Mutations in a minibinder against glutathione peroxidase

The target is glutathione peroxidase: MTNIYDIEIQKQDGSLQKMSNYKGKILLIVNTATGCGFTPQYQELQELYERYQEEGFDILDFPCNQFGQQTPGDAAEINNFCSLNYGTTFPRFAKIDVNGPHTAPLFDWLKKEKGGLLGEKIKWNFTKFLVSRDGTVIKRFSPQTSPKKIEELVQKL

The starting minibinder: EKYILEAAPVEDADPDEPVMAFVNKENDNILILVFLDEDGKFSILYAGENKLIKATKEEVEKVLKEMIEKNQ

Structure prediction before any mutation:
Amino acid sequence: MTNIYDIEIQKQDGSLQKMSNYKGKILLIVNTATGCGFTPQYQELQELYERYQEEGFDILDFPCNQFGQQTPGDAAEINNFCSLNYGTTFPRFAKIDVNGPHTAPLFDWLKKEKGGLLGEKIKWNFTKFLVSRDGTVIKRFSPQTSPKKIEELVQKL
Amino acid sequence: EKYILEAAPVEDADPDEPVMAFVNKENDNILILVFLDEDGKFSILYAGENKLIKATKEEVEKVLKEMIEKNQ
């Protein structure tokens, strides 16, 4: 079985990075949008990151345009929006697909490791996957789950 | 039919997951998501809308019935 650390993800400059760069860290992996009703969650995500980053916690931000076309624009436009409106400092990656034939390998793996109540398919923007320090997917969260509710699980890992 | 209602039993509901989804089977597009929170209150997300809309159980049932009839 492939573990998460063998998977490559695409940085915004087009280069590839292995997930092994995050070995030993707690990870919150999120498909995001800039024009979604859940986009204000960026503020809570930043607060969570600031509180726990020094304890080996990272948030990995994957912009996705598949749900309602709510993430238009290129990487520079996305970064400018997030910086100006929410001051986010956690890592952001290239825009990806999370469902369908062009699903990013990381999300294909995450979905198979932790399916939702209604199946594996990602249902909307701001779906979140919490990954433990050894690379095990702990839990998947729907868009309505605020980052503040996730904090209790982060504290226990 | 080209549309399907995915649903989980209410007793299996997880506030962190949608409890129902109305889906186009041909392209997997989501038309509606339904959530049930820990207080027993429902919310609906329509595709294309930017927020959850609170709803009673009766309103959820009505919306789903209309969606099924409209999309047969």

All structures here are predicted, and every statement about binding comes from calculations on them rather than from measurement.

The first variant carries P18H, at a binder loop proline that rests against target Leu118 and Lys123. Predicted binding is essentially unchanged, so the starting design remains the parent sequence. His18 keeps those contacts and hydrogen-bonds to target Ser142, but binder Asp16 trades its salt bridge with target Lys139 for one with Lys149. Gains and losses may cancel.

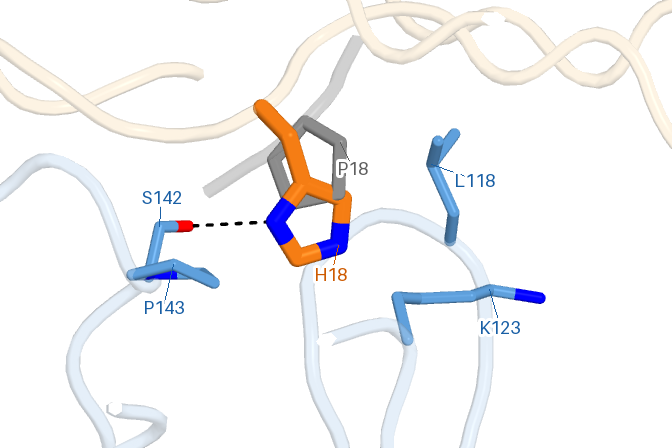
P18H beside target Leu118, Lys123, Ser142 and Pro143, with the old side chain gray, the new one orange and target residues blue. Dashes in these pictures mark polar contacts in a single prediction; the description keeps to bonds found in a majority of the models.

V19I enlarges a residue in the binder's second strand that only grazes target Leu117 and Leu118. The calculation is indifferent. Ile19 makes equally faint contact, so the extra carbon probably buries little surface.

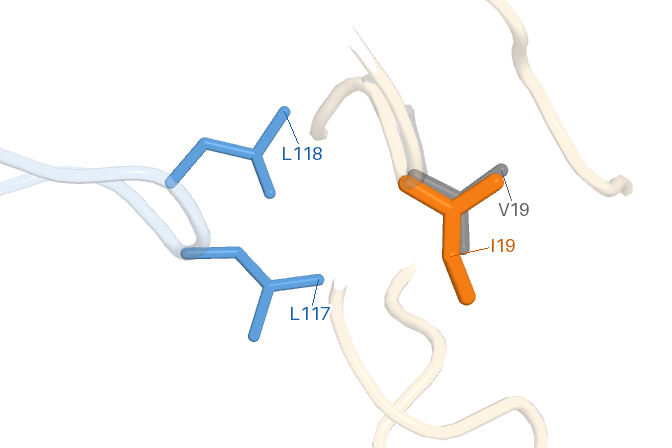
V19I near target Leu117 and Leu118.

P15L replaces a binder loop proline whose backbone hydrogen-bonds to target Gln144. The mutation is predicted to be neutral. Leu15 loses that bond and merely brushes target Ser142, Gln144 and Thr145, which suggests the bond contributes little.

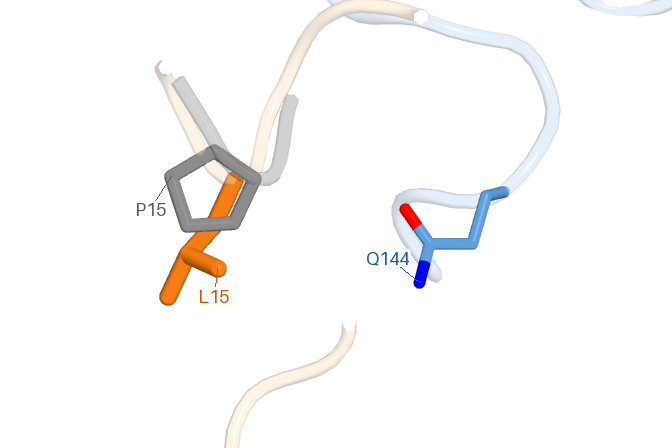
P15L near target Gln144.

A8D, D12M, P18W and A47V come together. In the parent sequence, Ala8 lies against target Leu117, which Asp12 also skims, while Pro18 meets target Leu118 and Lys123, and Ala47 sits on target Trp124. This variant is predicted to bind far worse and is dropped. It cannot be placed reliably on the target, so its contacts are unknown. A charge beside a leucine, or added bulk in tight places, could be responsible, but no mutation can be singled out.

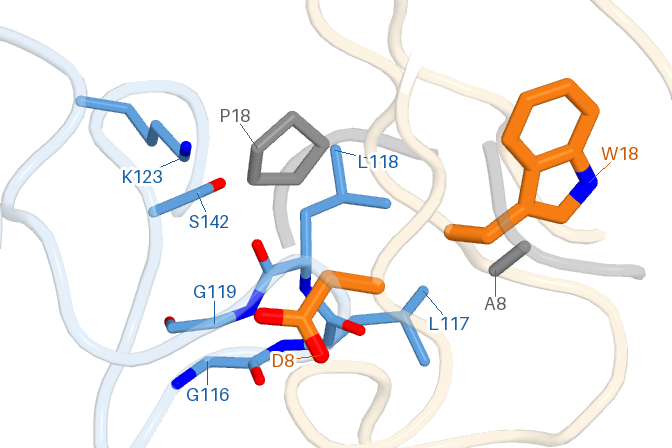
A8D and P18W laid onto the parent's pose, with target Leu117, Leu118, Lys123 and Ser142.

G48I adds a side chain at a binder loop position with no consistent target contact. The variant is predicted to bind about as well as the parent sequence. Ile48 finds no lasting partner either, which likely explains the result.

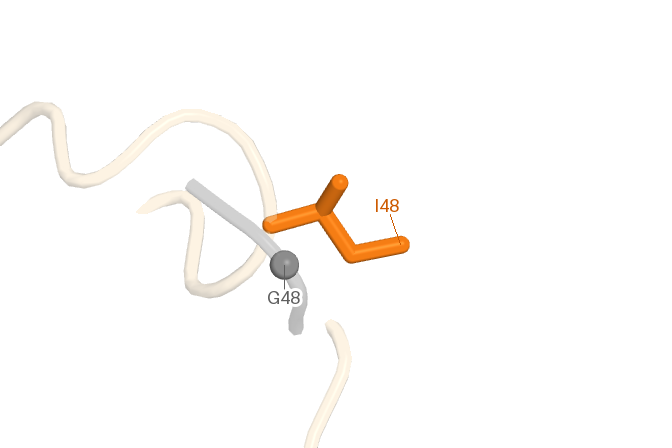
G48I, with no target residue close enough to draw.

P15N puts a polar residue in place of binder Pro15, whose backbone bonds to target Gln144. The calculation neither favors nor disfavors it. Asn15 makes no persistent target contact, and together with the leucine variant this suggests the position carries little of the interface.

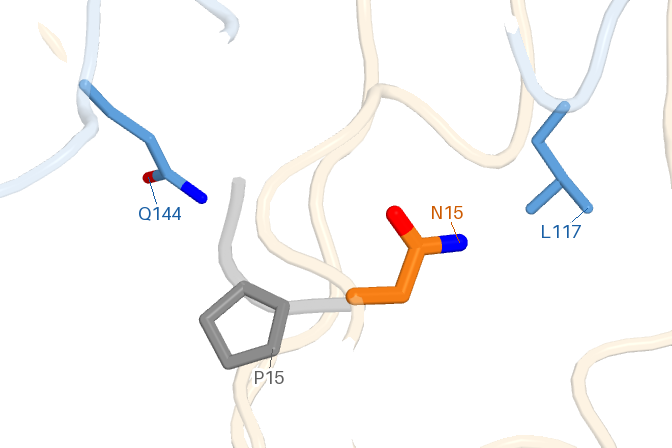
P15N with target Leu117 and Gln144.

D14E lengthens an acidic binder loop residue that forms a salt bridge with target Lys139. The mutation is predicted to boost binding greatly, and this variant becomes the parent sequence. Glu14 keeps the bridge, while binder Asp16 leaves target Lys139 to pair with Lys149 and lie against Gln144. Binder Phe35 also gains contact with target Phe38, although binder Glu6 loses target Leu118. The longer side chain may let the loop settle better. The Lys149 pairing alone is unlikely to explain the gain, since it also appears with the neutral P18H and G48I.

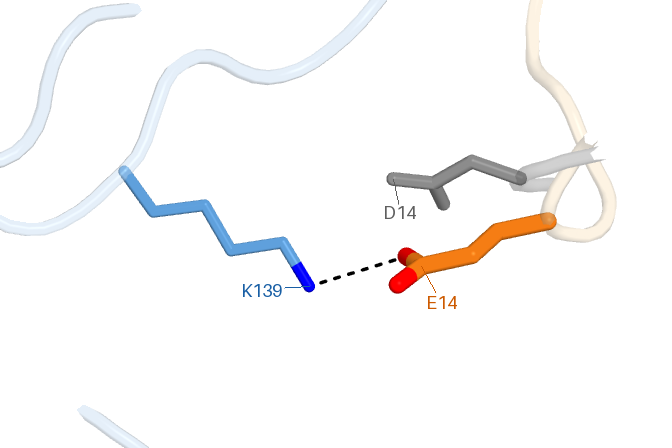
D14E beside target Lys139.

The next variant combines D28Q, F35G, E38W and N50M. Binder Asp28 and Glu38 form salt bridges with target Lys121 and Lys149, respectively, and binder Phe35 nestles against target Phe38, Pro143 and Gln144. Binder Asn50 touches target Cys36 and hydrogen-bonds to Gln70 and the backbone of Gly35 and Gly37. The calculation strongly disfavors the combination, which is discarded. No dependable bound arrangement emerges. Removing charge pairs, an aromatic contact and hydrogen bonds at once plausibly costs too much, though their shares cannot be separated.

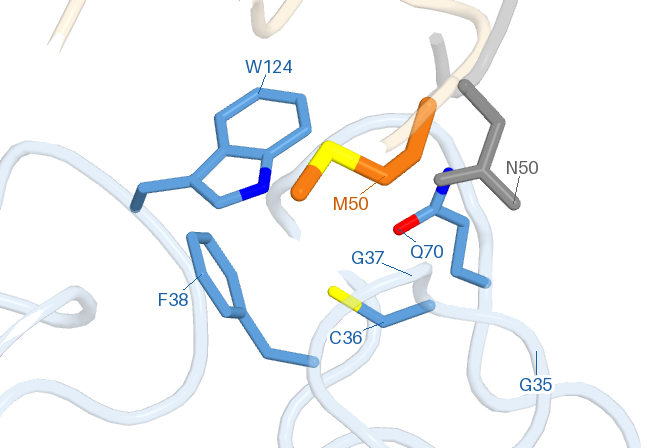
N50M among target Gly35, Cys36, Gly37, Phe38, Gln70 and Trp124.

I30T introduces a hydroxyl at a binder loop residue that leans on target Lys123. Predicted binding holds level. Thr30 hydrogen-bonds to the backbone of target Lys123 and touches Trp124, apparently an even exchange for the isoleucine's packing.

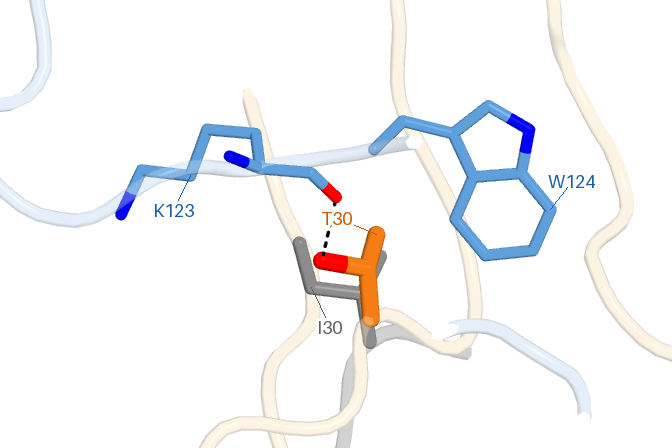
I30T beside target Lys123 and Trp124.

A47P alters the small binder loop residue that sits on target Trp124. It is predicted to diminish binding sharply, so alanine stays. Pro47 still touches the tryptophan, and the contacts do not explain the loss. Proline restricts the backbone and removes its amide hydrogen, which might strain this loop.

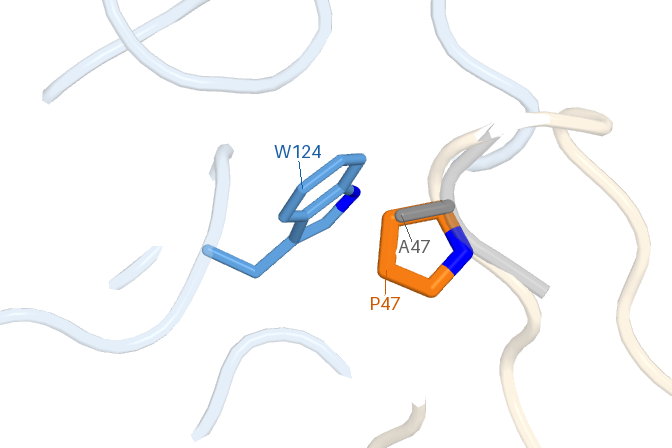
A47P against target Trp124.

P18I changes a binder proline that, in the current parent sequence, only skims target Leu117, Leu118 and Ser142. The variant is predicted to bind better, and P18I is carried forward with D14E. Ile18 presses against target Lys123, binder Ile30 shifts from that lysine to target Trp124, and binder Leu33 also reaches the tryptophan. A branched hydrocarbon may suit the lysine's nonpolar stem while letting nearby residues cover the indole ring. The neutral histidine variant, made from an earlier parent, lacks this extra coverage.

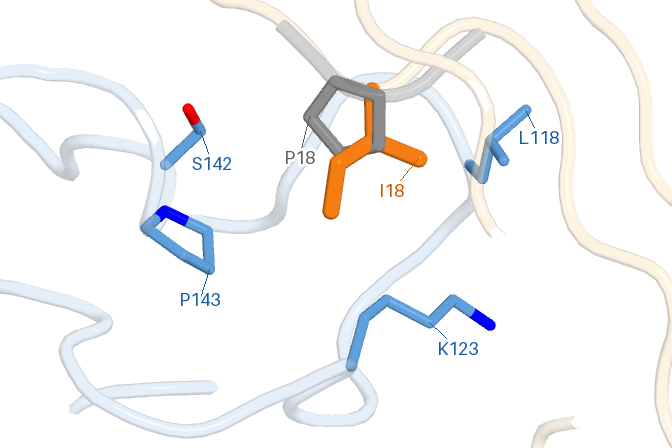
P18I with target Leu118, Lys123, Ser142 and Pro143.

L45A shortens a residue in the binder's fourth strand that lies against target Trp124. The mutation is predicted to be deleterious, and leucine is retained. Ala45 has no stable target contact, so lost hydrophobic packing against the tryptophan is the likely cost.

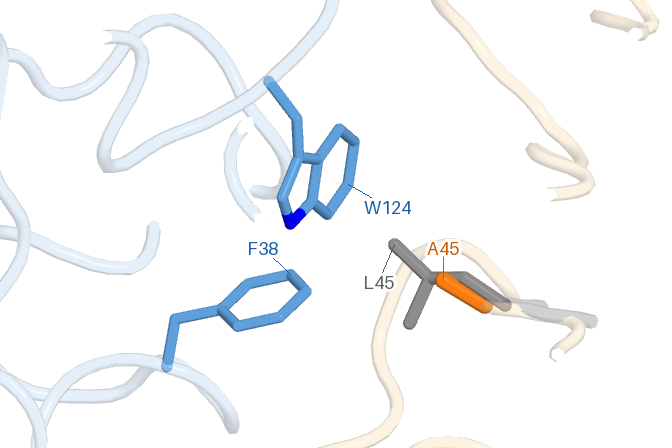
L45A near target Phe38 and Trp124.

N50D places a charge in the binder's fifth strand, where asparagine touches target Cys36 and hydrogen-bonds to Gln70. The calculation shows no real preference, and the parent sequence stands. Asp50 stays on target Cys36 but bonds to the backbone of Gly37 instead, probably a swap of similar worth.

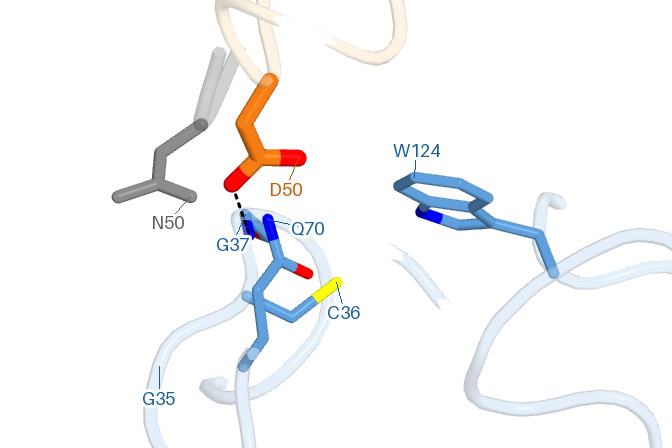
N50D among target Gly35, Cys36, Gly37, Gln70 and Trp124.

I30T is tried again, now that binder Ile30 rests on target Trp124. Once more it is predicted to be neutral. Thr30 keeps that contact and hydrogen-bonds to the backbone of target Lys123, suggesting that either branched side chain fits here.

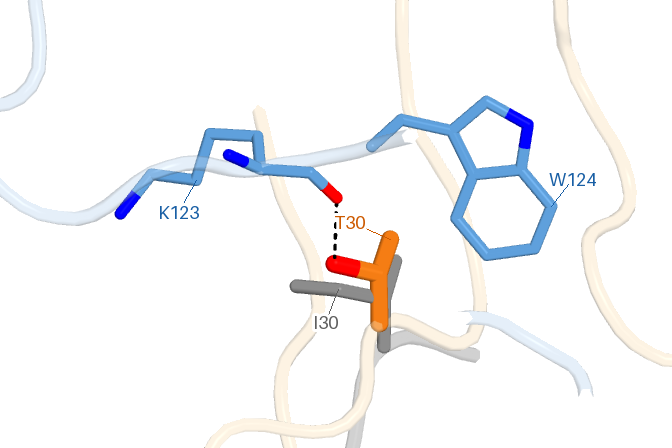
I30T with target Lys123 and Trp124.

I4R adds a positive charge to the binder's first strand, where isoleucine has no regular target partner. Predicted binding hardly moves, and the mutation is left behind. Arg4 comes near the similarly charged target Lys121, but any repulsion seems minor, perhaps because water screens it.

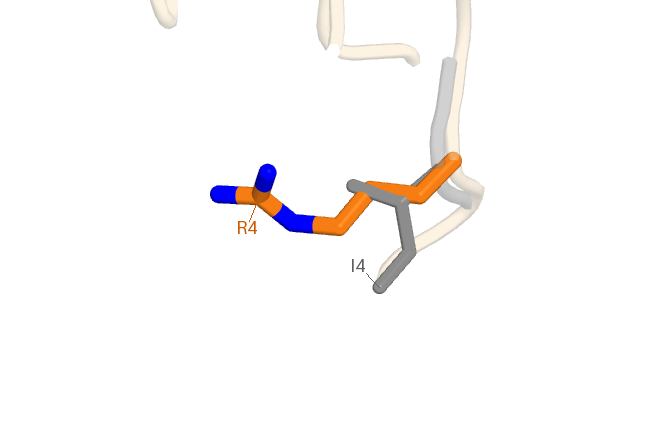
I4R, with no target residue close enough to draw.

M20V, I44V, N50D and L52M are made together. Binder Met20 grazes target Leu118, and binder Ile44 has no consistent contact. Binder Asn50 meets target Cys36 and Gln70, while binder Leu52 lies against target Phe38. This variant is favored by the calculation, and all four mutations are kept. Val20 and Val44 remain as peripheral as their predecessors, Asp50 touches target Cys36 and bonds to the Gly37 backbone, and Met52 stays on target Phe38. Elsewhere, binder Asp16 gains a hydrogen bond to target Gln144, and binder Ala21 and Ile30 close against target Lys123. Subtle repacking may be the reason. N50D alone is neutral, and the other mutations are untested singly, so the credit belongs to the set.

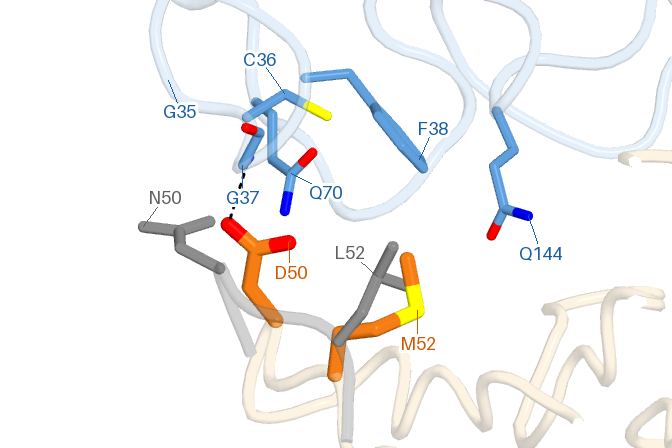
N50D and L52M with target Gly35, Cys36, Gly37, Phe38, Gln70 and Gln144.

The best design overall carries D14E, P18I, M20V, I44V, N50D and L52M. It is predicted to bind far better than the starting design, and its interface is modelled with confidence.

Its sequence: EKYILEAAPVEDAEPDEIVVAFVNKENDNILILVFLDEDGKFSVLYAGEDKMIKATKEEVEKVLKEMIEKNQ

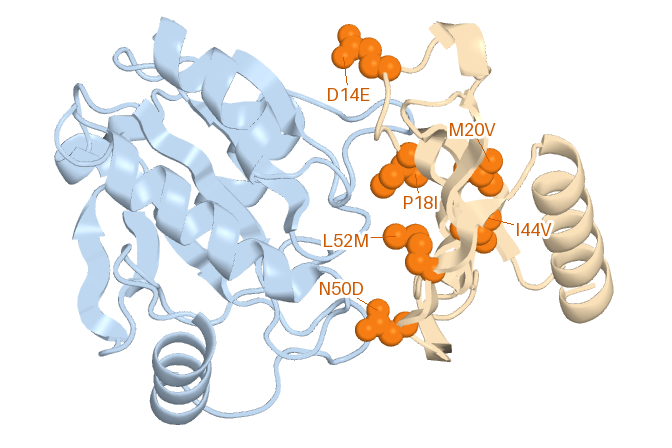
The final complex, with the target pale blue, the binder pale orange and side chains that differ from the start as orange spheres.

The predictions favor a binder that surrounds target Lys123 and Trp124 with nonpolar side chains. Binder Ile18 and Ala21 meet the lysine, Leu45 and Ala47 meet the tryptophan, and Ile30 and Leu33 span both, with threonine also tolerated at position 30. Binder Phe35 and Met52 supply larger hydrophobic groups against target Phe38, and binder Ala8 lies on target Leu117.

Around these patches, the favored design offers acids to the target's lysines: binder Glu6 to Lys123, Glu14 to Lys139, Asp28 to Lys121, and Asp16 and Glu38 to Lys149. Reach appears to matter at position 14, where glutamate is strongly preferred to aspartate. Binder Asp16 and Asp37 hydrogen-bond to target Gln144, and either asparagine or aspartate at position 50 suits the target loop around Cys36.

The calculations argue against proline at binder position 47, against trimming Leu45 to alanine, and against stripping salt bridges and aromatic packing together. They also disfavor the combination that puts an acid at position 8 and larger residues at 12, 18 and 47. The substitutions tried at binder positions 4, 15, 19 and 48 make little predicted difference.